Target, 2-hydroxychromene-2-carboxylate isomerase from Hyphomicrobiales: MADKDPIAFYFDIFSPFAYLASHRIDAIAMRYGRTTDWRPVLVGITVLKVMGMKPLMTYPLKGPYLRRDAERLAQMWNVPFQFHGLKGHHSLNAMRAYVWLKQSDPALAKRFAQAMYRRLWVDNQDITQPEDVMVEAAKLGIDTTELRAAITSDAIKKALKDEVESAINKGVFGVPFVIADDEPFFGCDHLPMLEHWLEHGRWKTA

Starting nanobody (VHH), numbered sequentially along its chain: QVQLVESGGGLVQVGGSLRLSCVVSGSTLDLPIIGWYRQAPGKRREMVADILGDIEPDYAGSVKGRFTISRDNAKKTSYLQMNNVKPEDTGVYYCRLSVLGEYWGQGTQVTVSS

Modelled complex:
């Protein structure tokens, strides 16, 4: 059951669709006897710079559609969600914290990522400042003195850079992005295609 | 074809300054993941400085405060400003570009004389 590589789930806390997908991806993997590896990405300040693009939510016609789509998906999936326009914010400190936690306790790192997701997409609170991160980490019993030292350390800053570089070189252009057995899937709307792939190992059903 | 050409190496006295350039050709993308590495005689190639997107540049501990990496996307060029050089900075300096593949230049020699 655990002989195959983990399913890579590329995520960014600042993505509402990655938040939504985060509620389903582990259950999908478990159904097919697989595990997940949650890999951090900084879409707005790295991936989009590679592509010369702006965040999708900022485009005039597409942005309003995507906000509606996130809201209706949350309703269909029974996921708590309040979409509010947040400005001037980023997930850098949260993702540095995620990387540090994952090095010793991947399960705790996932709980931390989910706490940061809820803070942003349910409670509509900022996640940008180190104190925003420490508040949520403290609720999980994480040593915030150690965490604050970690997210300012050269080692953790480099570790996150390496993760993002790896994602870009595997062709990750946005989140949520899933790679299972070298097959890529972008977006919440491709989770059914992921399930088809995990079930059959091929695209043709006949 | 993506090609990287370093220049600006040479002889520099201890405490002096030198500016290395890396011109990237054969790519239409900005230089989102670009860095500088060096290899001293008899040693492995090591990271000196790199840039990833808008994240602050990362530096090896041995060069912090003395070296500065930058890029000019319009010119497809990365720079390494080397100040207050030390004998330990002697080596071949390579630029590295990581965009849908890993690309290296042929290197430029820096020799710090005492």
């Amino acid at each position: 059951m655990a002989d195959k590589d983990p399913i890579a789930f590329y995520f960014d806390i600042f993505s509402p669709f990655a938040y939504l997908a985060s509620h389903r991806i582990d259950a999908i993997a478990m159904r097919y006897g697989r595990t997940t590896d949650w890999r951090p990405v900084l879409v707005g300040i790295t991936v989009l710079k590679v592509m010369g693009m702006k965040p999708l939510m900022t485009y005039p016609l597409k942005g309003p559609y995507l906000r509606r789509d996130a809201e209706r998906l949350a309703q269909m999936w029974n996921v708590p969600f309040q979409f509010h326009g947040l400005k001037g914010h980023h997930s850098l400190n949260a993702m540095r914290a995620y990387v540090w936690l994952k090095q010793s306790d991947p399960a705790l790192a996932k709980r931390f990522a989910q706490a940061m997701y809820r803070r942003l997409w349910v409670d509509n609170q900022d996640i940008t400042q180190p104190e925003d991160v420490m508040v949520e980490a403290a609720k999980l019993g994480i040593d915030t003195t150690e965490l604050r030292a970690a997210i300012t350390s050269d080692a953790i800053k480099k570790a996150l850079k390496d993760e993002v570089e790896s994602a870009i070189n595997k062709g990750v252009f946005g989140v949520p992005f899933v790679i299972a057995d070298d097959e890529p899937f972008f977006g919440c709307d491709h989770l059914p295609m992921l399930e088809h792939w995990l079930e059959h190992g091929r695209w043709k059903t006949a | 074809q993506v090609q990287l050409v370093e220049s600006g190496g040479g002889l520099v006295q201890v405490g002096g300054s030198l500016r290395l350039s890396c011109v990237v050709s054969g790519s239409t993308l900005d230089l989102p993941i670009i860095g500088w590495y060096r290899q001293a005689p008899g040693k492995r190639r090591e990271m000196v400085a790199d840039i990833l997107g808008d994240i602050e540049p990362d530096y090896a501990g041995s060069v912090k405060g003395r070296f500065t990496i930058s890029r000019d996307n319009a010119k497809k060029t990365s720079y390494l400003q080397m100040n207050n050089v030390k004998p330990e900075d002697t080596g071949v300096y390579y630029c590295r570009l990581s965009v849908l593949g890993e690309y290296w230049g042929q290197g430029t020699q820096v020799t710090v004389s005492s």

All structures and binding outcomes here came from a structure prediction model, and none was measured in an experiment.

## Mutant 1

Mutating the binder's glutamate 56 to glycine, in CDR2, lowered predicted affinity. Glu56 had formed salt bridges with the target's Arg96 and Lys157, along with a backbone hydrogen bond to Lys161. Glycine has no side chain to pair with those charges, which may explain the loss, although the mutant could not be placed reliably on the target. The starting nanobody remained the template for the next mutation.

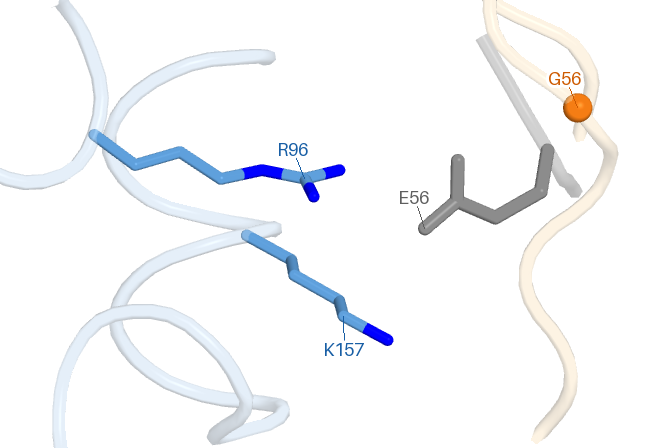
Glutamate 56 to glycine, with the old side chain in gray, the new residue in orange and the target's Arg96 and Lys157 in blue. The close-ups each come from a single predicted structure, whose polar contacts are dashed; the text counts only contacts that most of the models share.

## Mutant 2

Predicted affinity was higher after changing serine 98 to glycine in CDR3, and this mutant became the template. Ser98 had rested against the target's Glu165 and hydrogen-bonded to both Glu165 and Asn169, whereas Gly98 only grazed them.

The nanobody also shifted. Its Ile33 and Tyr37 reached the target's Lys161 and its Leu52 met the target's Ile45, while its Glu56 and Lys64 lost their salt bridges. Removing the serine side chain may have allowed a better overall fit that outweighed the lost bonds.

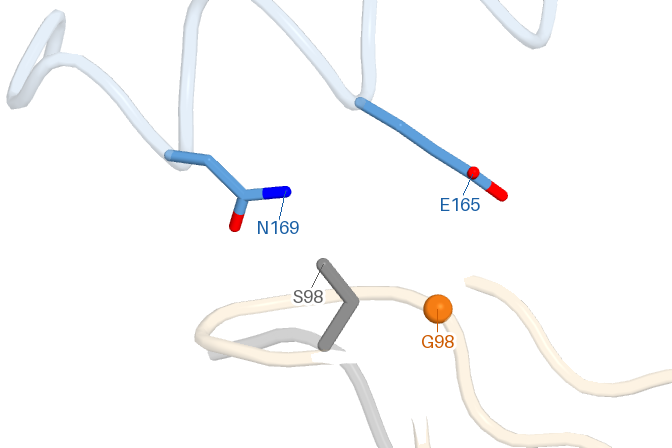
Serine 98 to glycine, beside the target's Glu165 and Asn169.

## Mutant 3

The CDR2 mutation isoleucine 55 to threonine gave lower predicted affinity and was dropped. In the template, Ile55 lay against Leu92 in a target helix. Threonine is smaller and carries a hydroxyl, so it was probably a poorer partner for leucine. The mutant's pose was too uncertain to confirm this.

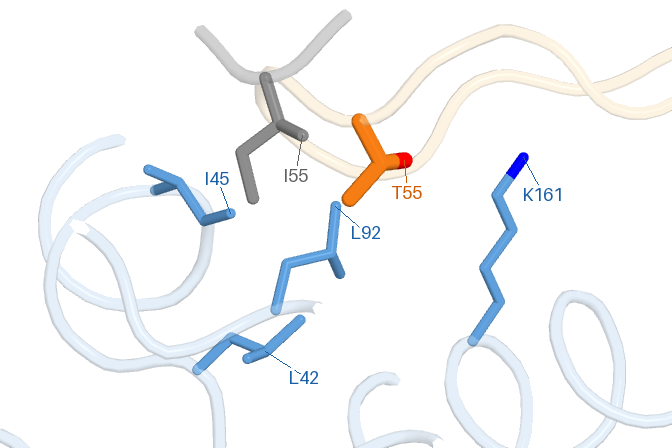
Isoleucine 55 to threonine, with the target's Leu42, Ile45, Leu92 and Lys161.

## Mutant 4

Together, proline 32 to alanine in CDR1 and tyrosine 59 to proline in CDR2 raised predicted affinity, and both were carried forward. Ala32 sat against the target's Lys49 and Val50 as Pro32 had, and position 59 made only glancing contact with the target's Asp154 before and after.

The contact changes lay elsewhere. The binder's Asp30 and Ile33 settled onto Val50, with Asp30 also forming a hydrogen bond between the two backbones. Its Asp58 no longer sat close to the like-charged Asp154, though the Tyr37 bond to the target's Lys161 and the Leu52 contact with the target's Ile45 were lost. CDR1 may have fitted better around Val50, but neither mutation was tested alone.

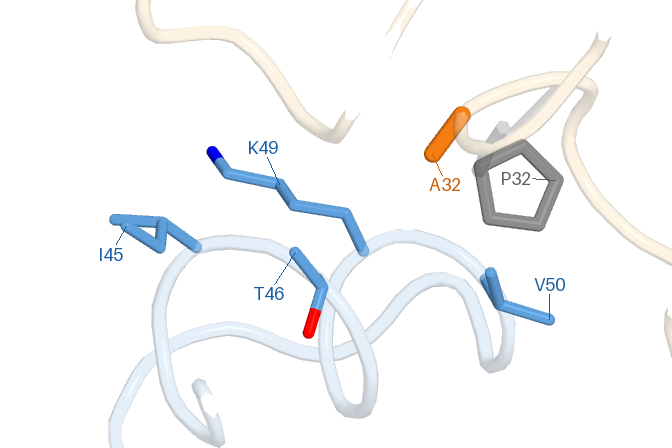
Proline 32 to alanine, near the target's Ile45, Thr46, Lys49 and Val50.

## Mutant 5

Changing leucine 52 to glutamine in CDR2 made predicted affinity much lower, so the template was kept. Leu52 had nestled among the target's Thr46, Lys161 and Val164, where methyl groups and the lysine's carbon chain offer a nonpolar surface. A polar amide probably suited that surface badly. No dependable pose emerged for the mutant.

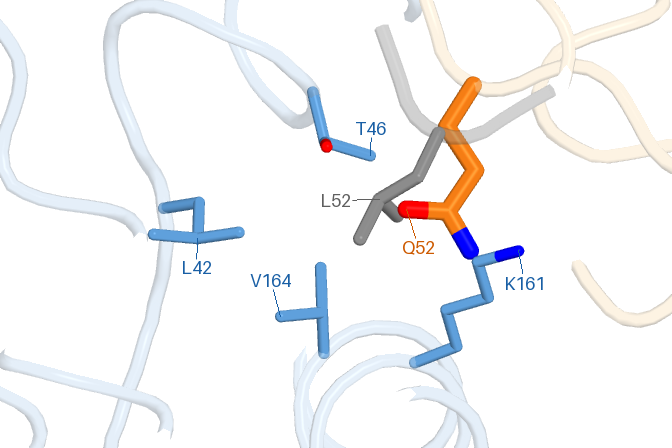
Leucine 52 to glutamine, among the target's Leu42, Thr46, Lys161 and Val164.

## Mutant 6

With the binder's arginine 96 to lysine mutation in CDR3, predicted affinity fell far below the template's. Arg96 had formed a salt bridge with the target's Glu165, despite lying near the positive Lys161. Lysine keeps the charge but is shorter and lacks arginine's broad, hydrogen-bonding guanidinium group. The mutant's placement was uncertain, but the result suggested that charge alone was insufficient here.

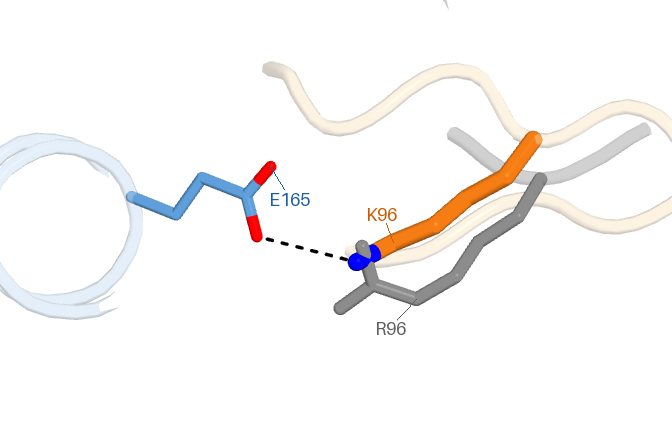
The binder's arginine 96 to lysine, with the target's Glu165.

## Mutant 7

This mutant combined glycine 53 to glutamine in CDR2 with glycine 98 to threonine in CDR3, and its predicted affinity was much lower. Gly53 had brushed the target's Ile45 and Thr46, and Gly98 had by now gained a backbone hydrogen bond to the target's Asn169.

Either new side chain could have crowded the interface, and crowding at position 98 would agree with the earlier gain from removing serine. Without a trustworthy pose or separate mutants, the cause stayed open. Both glycines were retained.

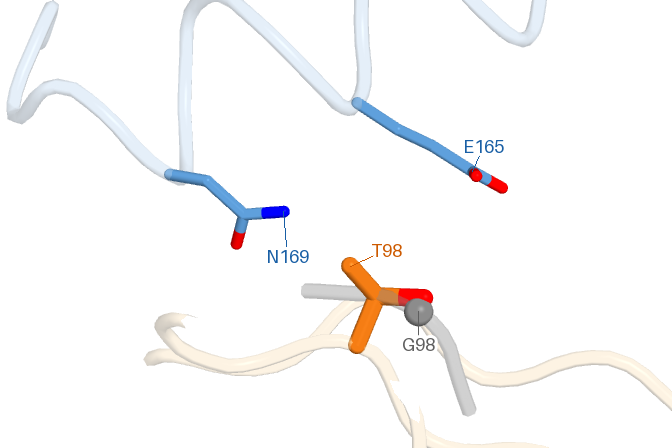
Glycine 98 to threonine, next to the target's Glu165 and Asn169.

## Mutant 8

Changing leucine 52 to phenylalanine in CDR2 gave much higher predicted affinity and a new template. Phe52 kept leucine's contacts with the target's Thr46, Lys161 and Val164 and extended to Glu165. The larger, flat ring probably filled the space between the target's loop and helix more completely while remaining nonpolar, consistent with the loss seen for glutamine.

Nearby, the binder's Asp54 gained contact with the target's Ile45 as Ile55 lost it. The binder's Asp50 and Asp58 lost their close packing against the target's Lys161 and Lys157, respectively, and Asp58 again approached the target's Asp154.

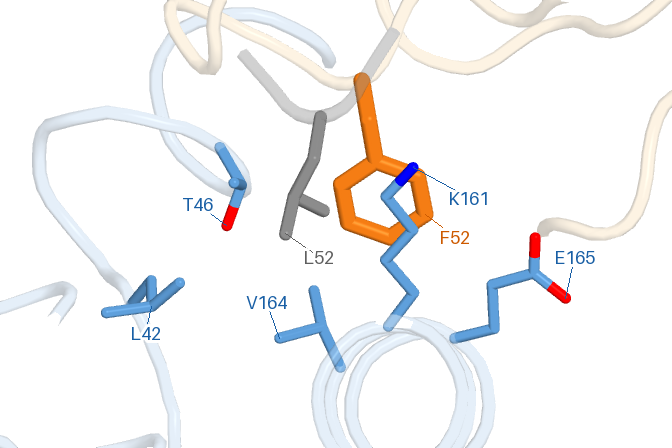
Leucine 52 to phenylalanine, with the target's Leu42, Thr46, Lys161, Val164 and Glu165.

## Mutant 9

Predicted affinity was essentially unchanged by valine 99 to threonine in CDR3, and the template kept valine. Both residues leaned on the target's Ile168. Threonine has nearly the same branched shape as valine, so this contact appeared to tolerate a hydroxyl when the shape was preserved.

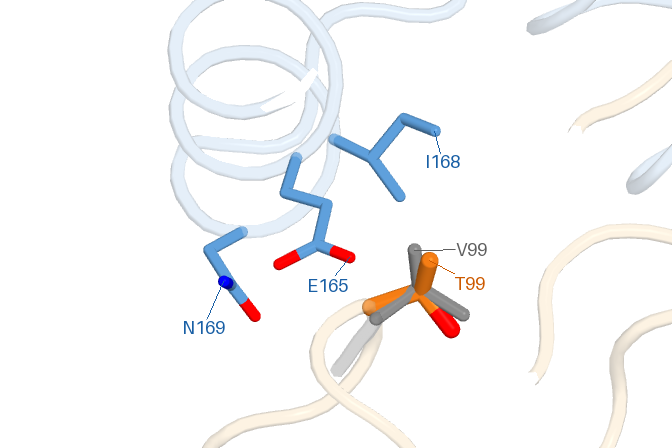
Valine 99 to threonine, alongside the target's Glu165, Ile168 and Asn169.

## Mutant 10

Aspartate 58 to asparagine, in CDR2, lowered predicted affinity sharply. Asp58 had formed a salt bridge with the target's Lys157 while sitting near the negative Asp154. Neutral Asn58 hardly reached Lys157, and the binder's Phe52 exchanged its contact with the target's Glu165 for one with Leu42. The salt bridge was apparently worth more than relief from the neighboring repulsion, and aspartate stayed.

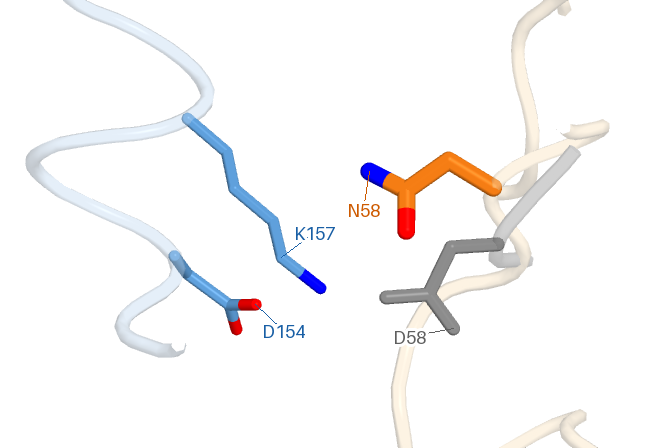
Aspartate 58 to asparagine, with the target's Asp154 and Lys157.

## Mutant 11

Two CDR2 mutations, phenylalanine 52 to tyrosine and aspartate 54 to alanine, left predicted affinity far lower than the template's. Asp54 had lain against the target's Ile45 and Lys49, with a backbone hydrogen bond to the former and a salt bridge to the latter. Alanine removed that charge, while tyrosine added a hydroxyl to a ring in largely nonpolar surroundings. Either could have been costly, and the modelled complex was too uncertain to distinguish them.

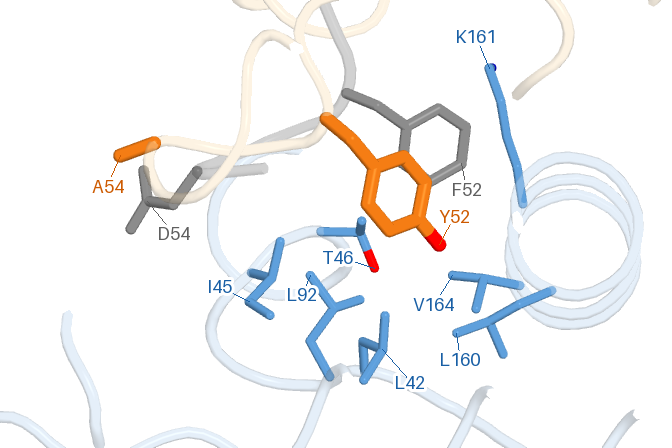
Phenylalanine 52 to tyrosine and aspartate 54 to alanine, with target residues including Ile45, Thr46, Lys161 and Val164.

## Mutant 12

Mutating the binder's arginine 96 to tyrosine caused a large drop in predicted affinity, so arginine was kept. A neutral phenol cannot reproduce the salt bridge to the target's Glu165, and no reliable binding arrangement was found. Taken with the lysine mutant, this suggested that both the charge and the geometry of arginine mattered.

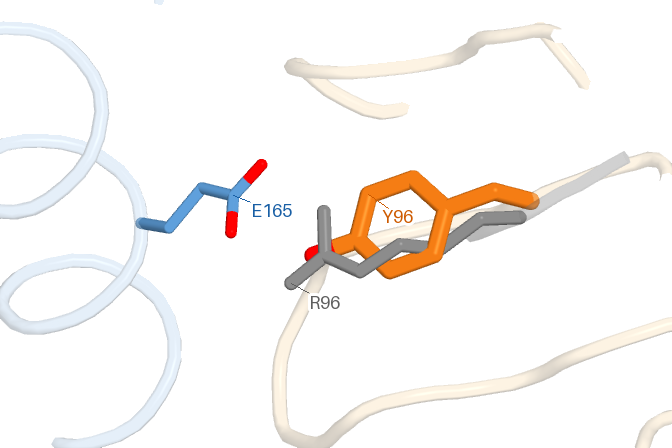
The binder's arginine 96 to tyrosine, overlaid on the template's pose beside the target's Glu165.

## Mutant 13

Pairing phenylalanine 52 to tyrosine with aspartate 54 to asparagine gave much lower predicted affinity, and neither was kept. The nanobody moved, and Tyr52 lay against the target's Leu42, Ile45 and Leu92, away from the site Phe52 had occupied. Asn54 held no consistent contact, and the binder's Asp30 and Ala32 came off the target's Val50.

The hydroxyl may have displaced the ring, or losing the salt bridge to the target's Lys49 may have released the loop. Tyrosine was never tested with Asp54 intact.

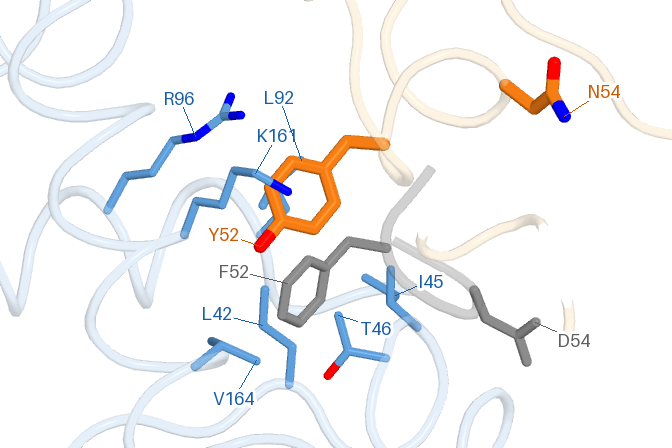
Phenylalanine 52 to tyrosine and aspartate 54 to asparagine, with the template overlaid on the new pose near target residues including Leu42, Ile45, Thr46 and Leu92.

## Mutant 14

At the CDR3 mutation glycine 101 to serine, predicted affinity dropped steeply, leaving the template in place. Ser101 retained glycine's backbone hydrogen bond to the target's Asn169, so the contacts did not explain the loss. One possibility was that the loop relied on a backbone shape that glycine adopts more easily.

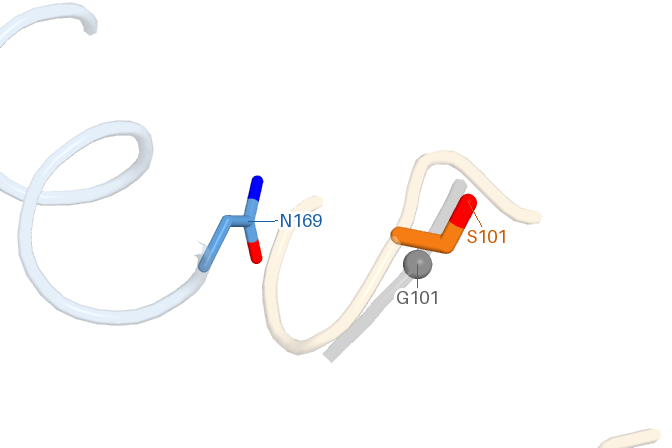
Glycine 101 to serine, with the target's Asn169.

## Mutant 15

The glycine 101 to histidine mutant had lower predicted affinity than the template. The backbone hydrogen bond to the target's Asn169 gave way to a faint contact, and the binder's Asp30 no longer packed against the target's Val50. Histidine cost less than the smaller serine, which pointed to a preference for glycine's flexibility more than a simple limit on size.

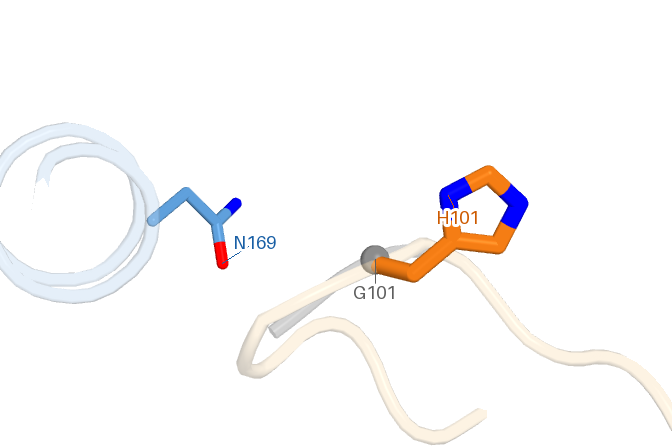
Glycine 101 to histidine, near the target's Asn169.

## Mutant 16

Phenylalanine 52 to isoleucine and glycine 101 to leucine together made predicted affinity far lower, and both were discarded. The mutant had no well-defined pose. Isoleucine may have covered less of the target's surface between Thr46 and Glu165 than the ring did, and leucine may have disturbed the backbone bond to the target's Asn169. Because other replacements of Gly101 had been harmful alone, the loss could not be assigned to isoleucine.

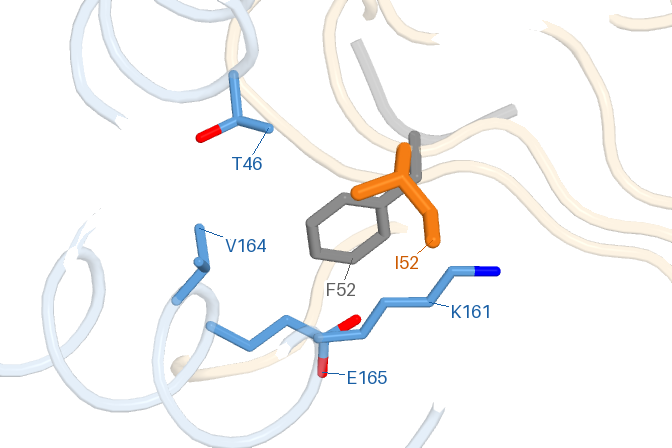
Phenylalanine 52 to isoleucine, overlaid on the template's pose with the target's Thr46, Lys161, Val164 and Glu165.

## Mutant 17

With isoleucine 33 to arginine in CDR1 and glycine 101 to alanine in CDR3, predicted affinity was much lower. Ile33 had touched the target's Val50 and Glu165. Arg33 formed salt bridges with the target's Asp162 and Glu165 but pressed against the positive Lys161, and Ala101 lost the backbone bond to Asn169.

The binder's Met47, Asp50 and Phe52 gained contacts along that target helix, while Asp30 lost its hold on the target's Val50 and Ala32 left the target's Lys49. The new contacts apparently did not offset these losses, though each mutation's share was unknown.

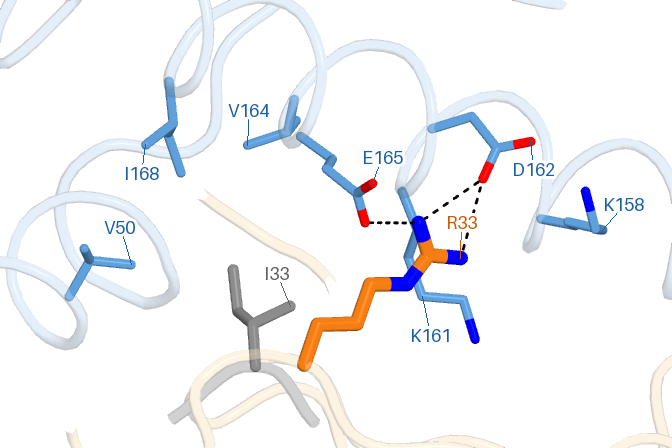
Isoleucine 33 to arginine, with target residues including Val50, Lys161, Asp162 and Glu165.

## The resulting design

Mutant 8 was the best overall, with a confidently modelled interface and much higher predicted affinity than the starting nanobody. It carried proline 32 to alanine, leucine 52 to phenylalanine, tyrosine 59 to proline and serine 98 to glycine.

Final sequence: QVQLVESGGGLVQVGGSLRLSCVVSGSTLDLAIIGWYRQAPGKRREMVADIFGDIEPDPAGSVKGRFTISRDNAKKTSYLQMNNVKPEDTGVYYCRLGVLGEYWGQGTQVTVSS

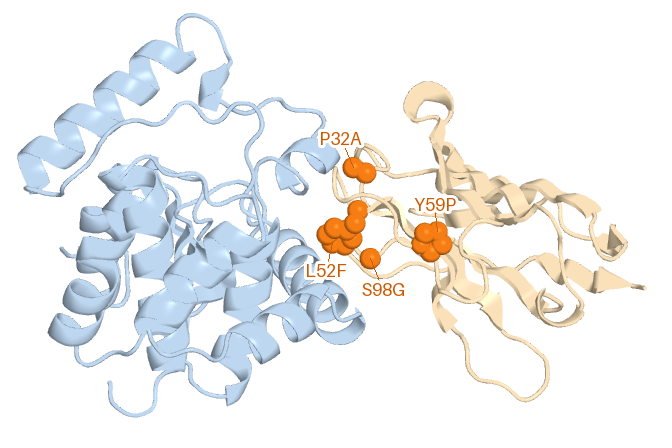
The whole final complex, with the target in pale blue, the binder in pale orange and the side chains that differ from the start as orange spheres.

## What the predictions favored

The predictions favored a large nonpolar side chain at binder position 52, best supplied by phenylalanine, against the target's Thr46, Lys161, Val164 and Glu165. They also favored isoleucine over threonine at position 55, facing the target's Leu92, while position 99 accepted valine or threonine against the target's Ile168.

Around these contacts, the favored design matched the target's charges. The binder's Arg96 paired with Glu165 and its Asp58 with Lys157, both supported by single mutations. Its Asp54 paired with Lys49 and its Asp50 with Lys161, although neither was tested alone.

Small residues were favored near the backbone hydrogen bonds: glycines at binder positions 98 and 101 by the target's Asn169 and, less certainly, Ala32 (introduced with Pro59) near the bond from Asp30 to the target's Val50. The predictions argued against a polar amide at position 52, neutralizing Asp58, replacing Arg96 even with lysine, and giving Gly101 a side chain.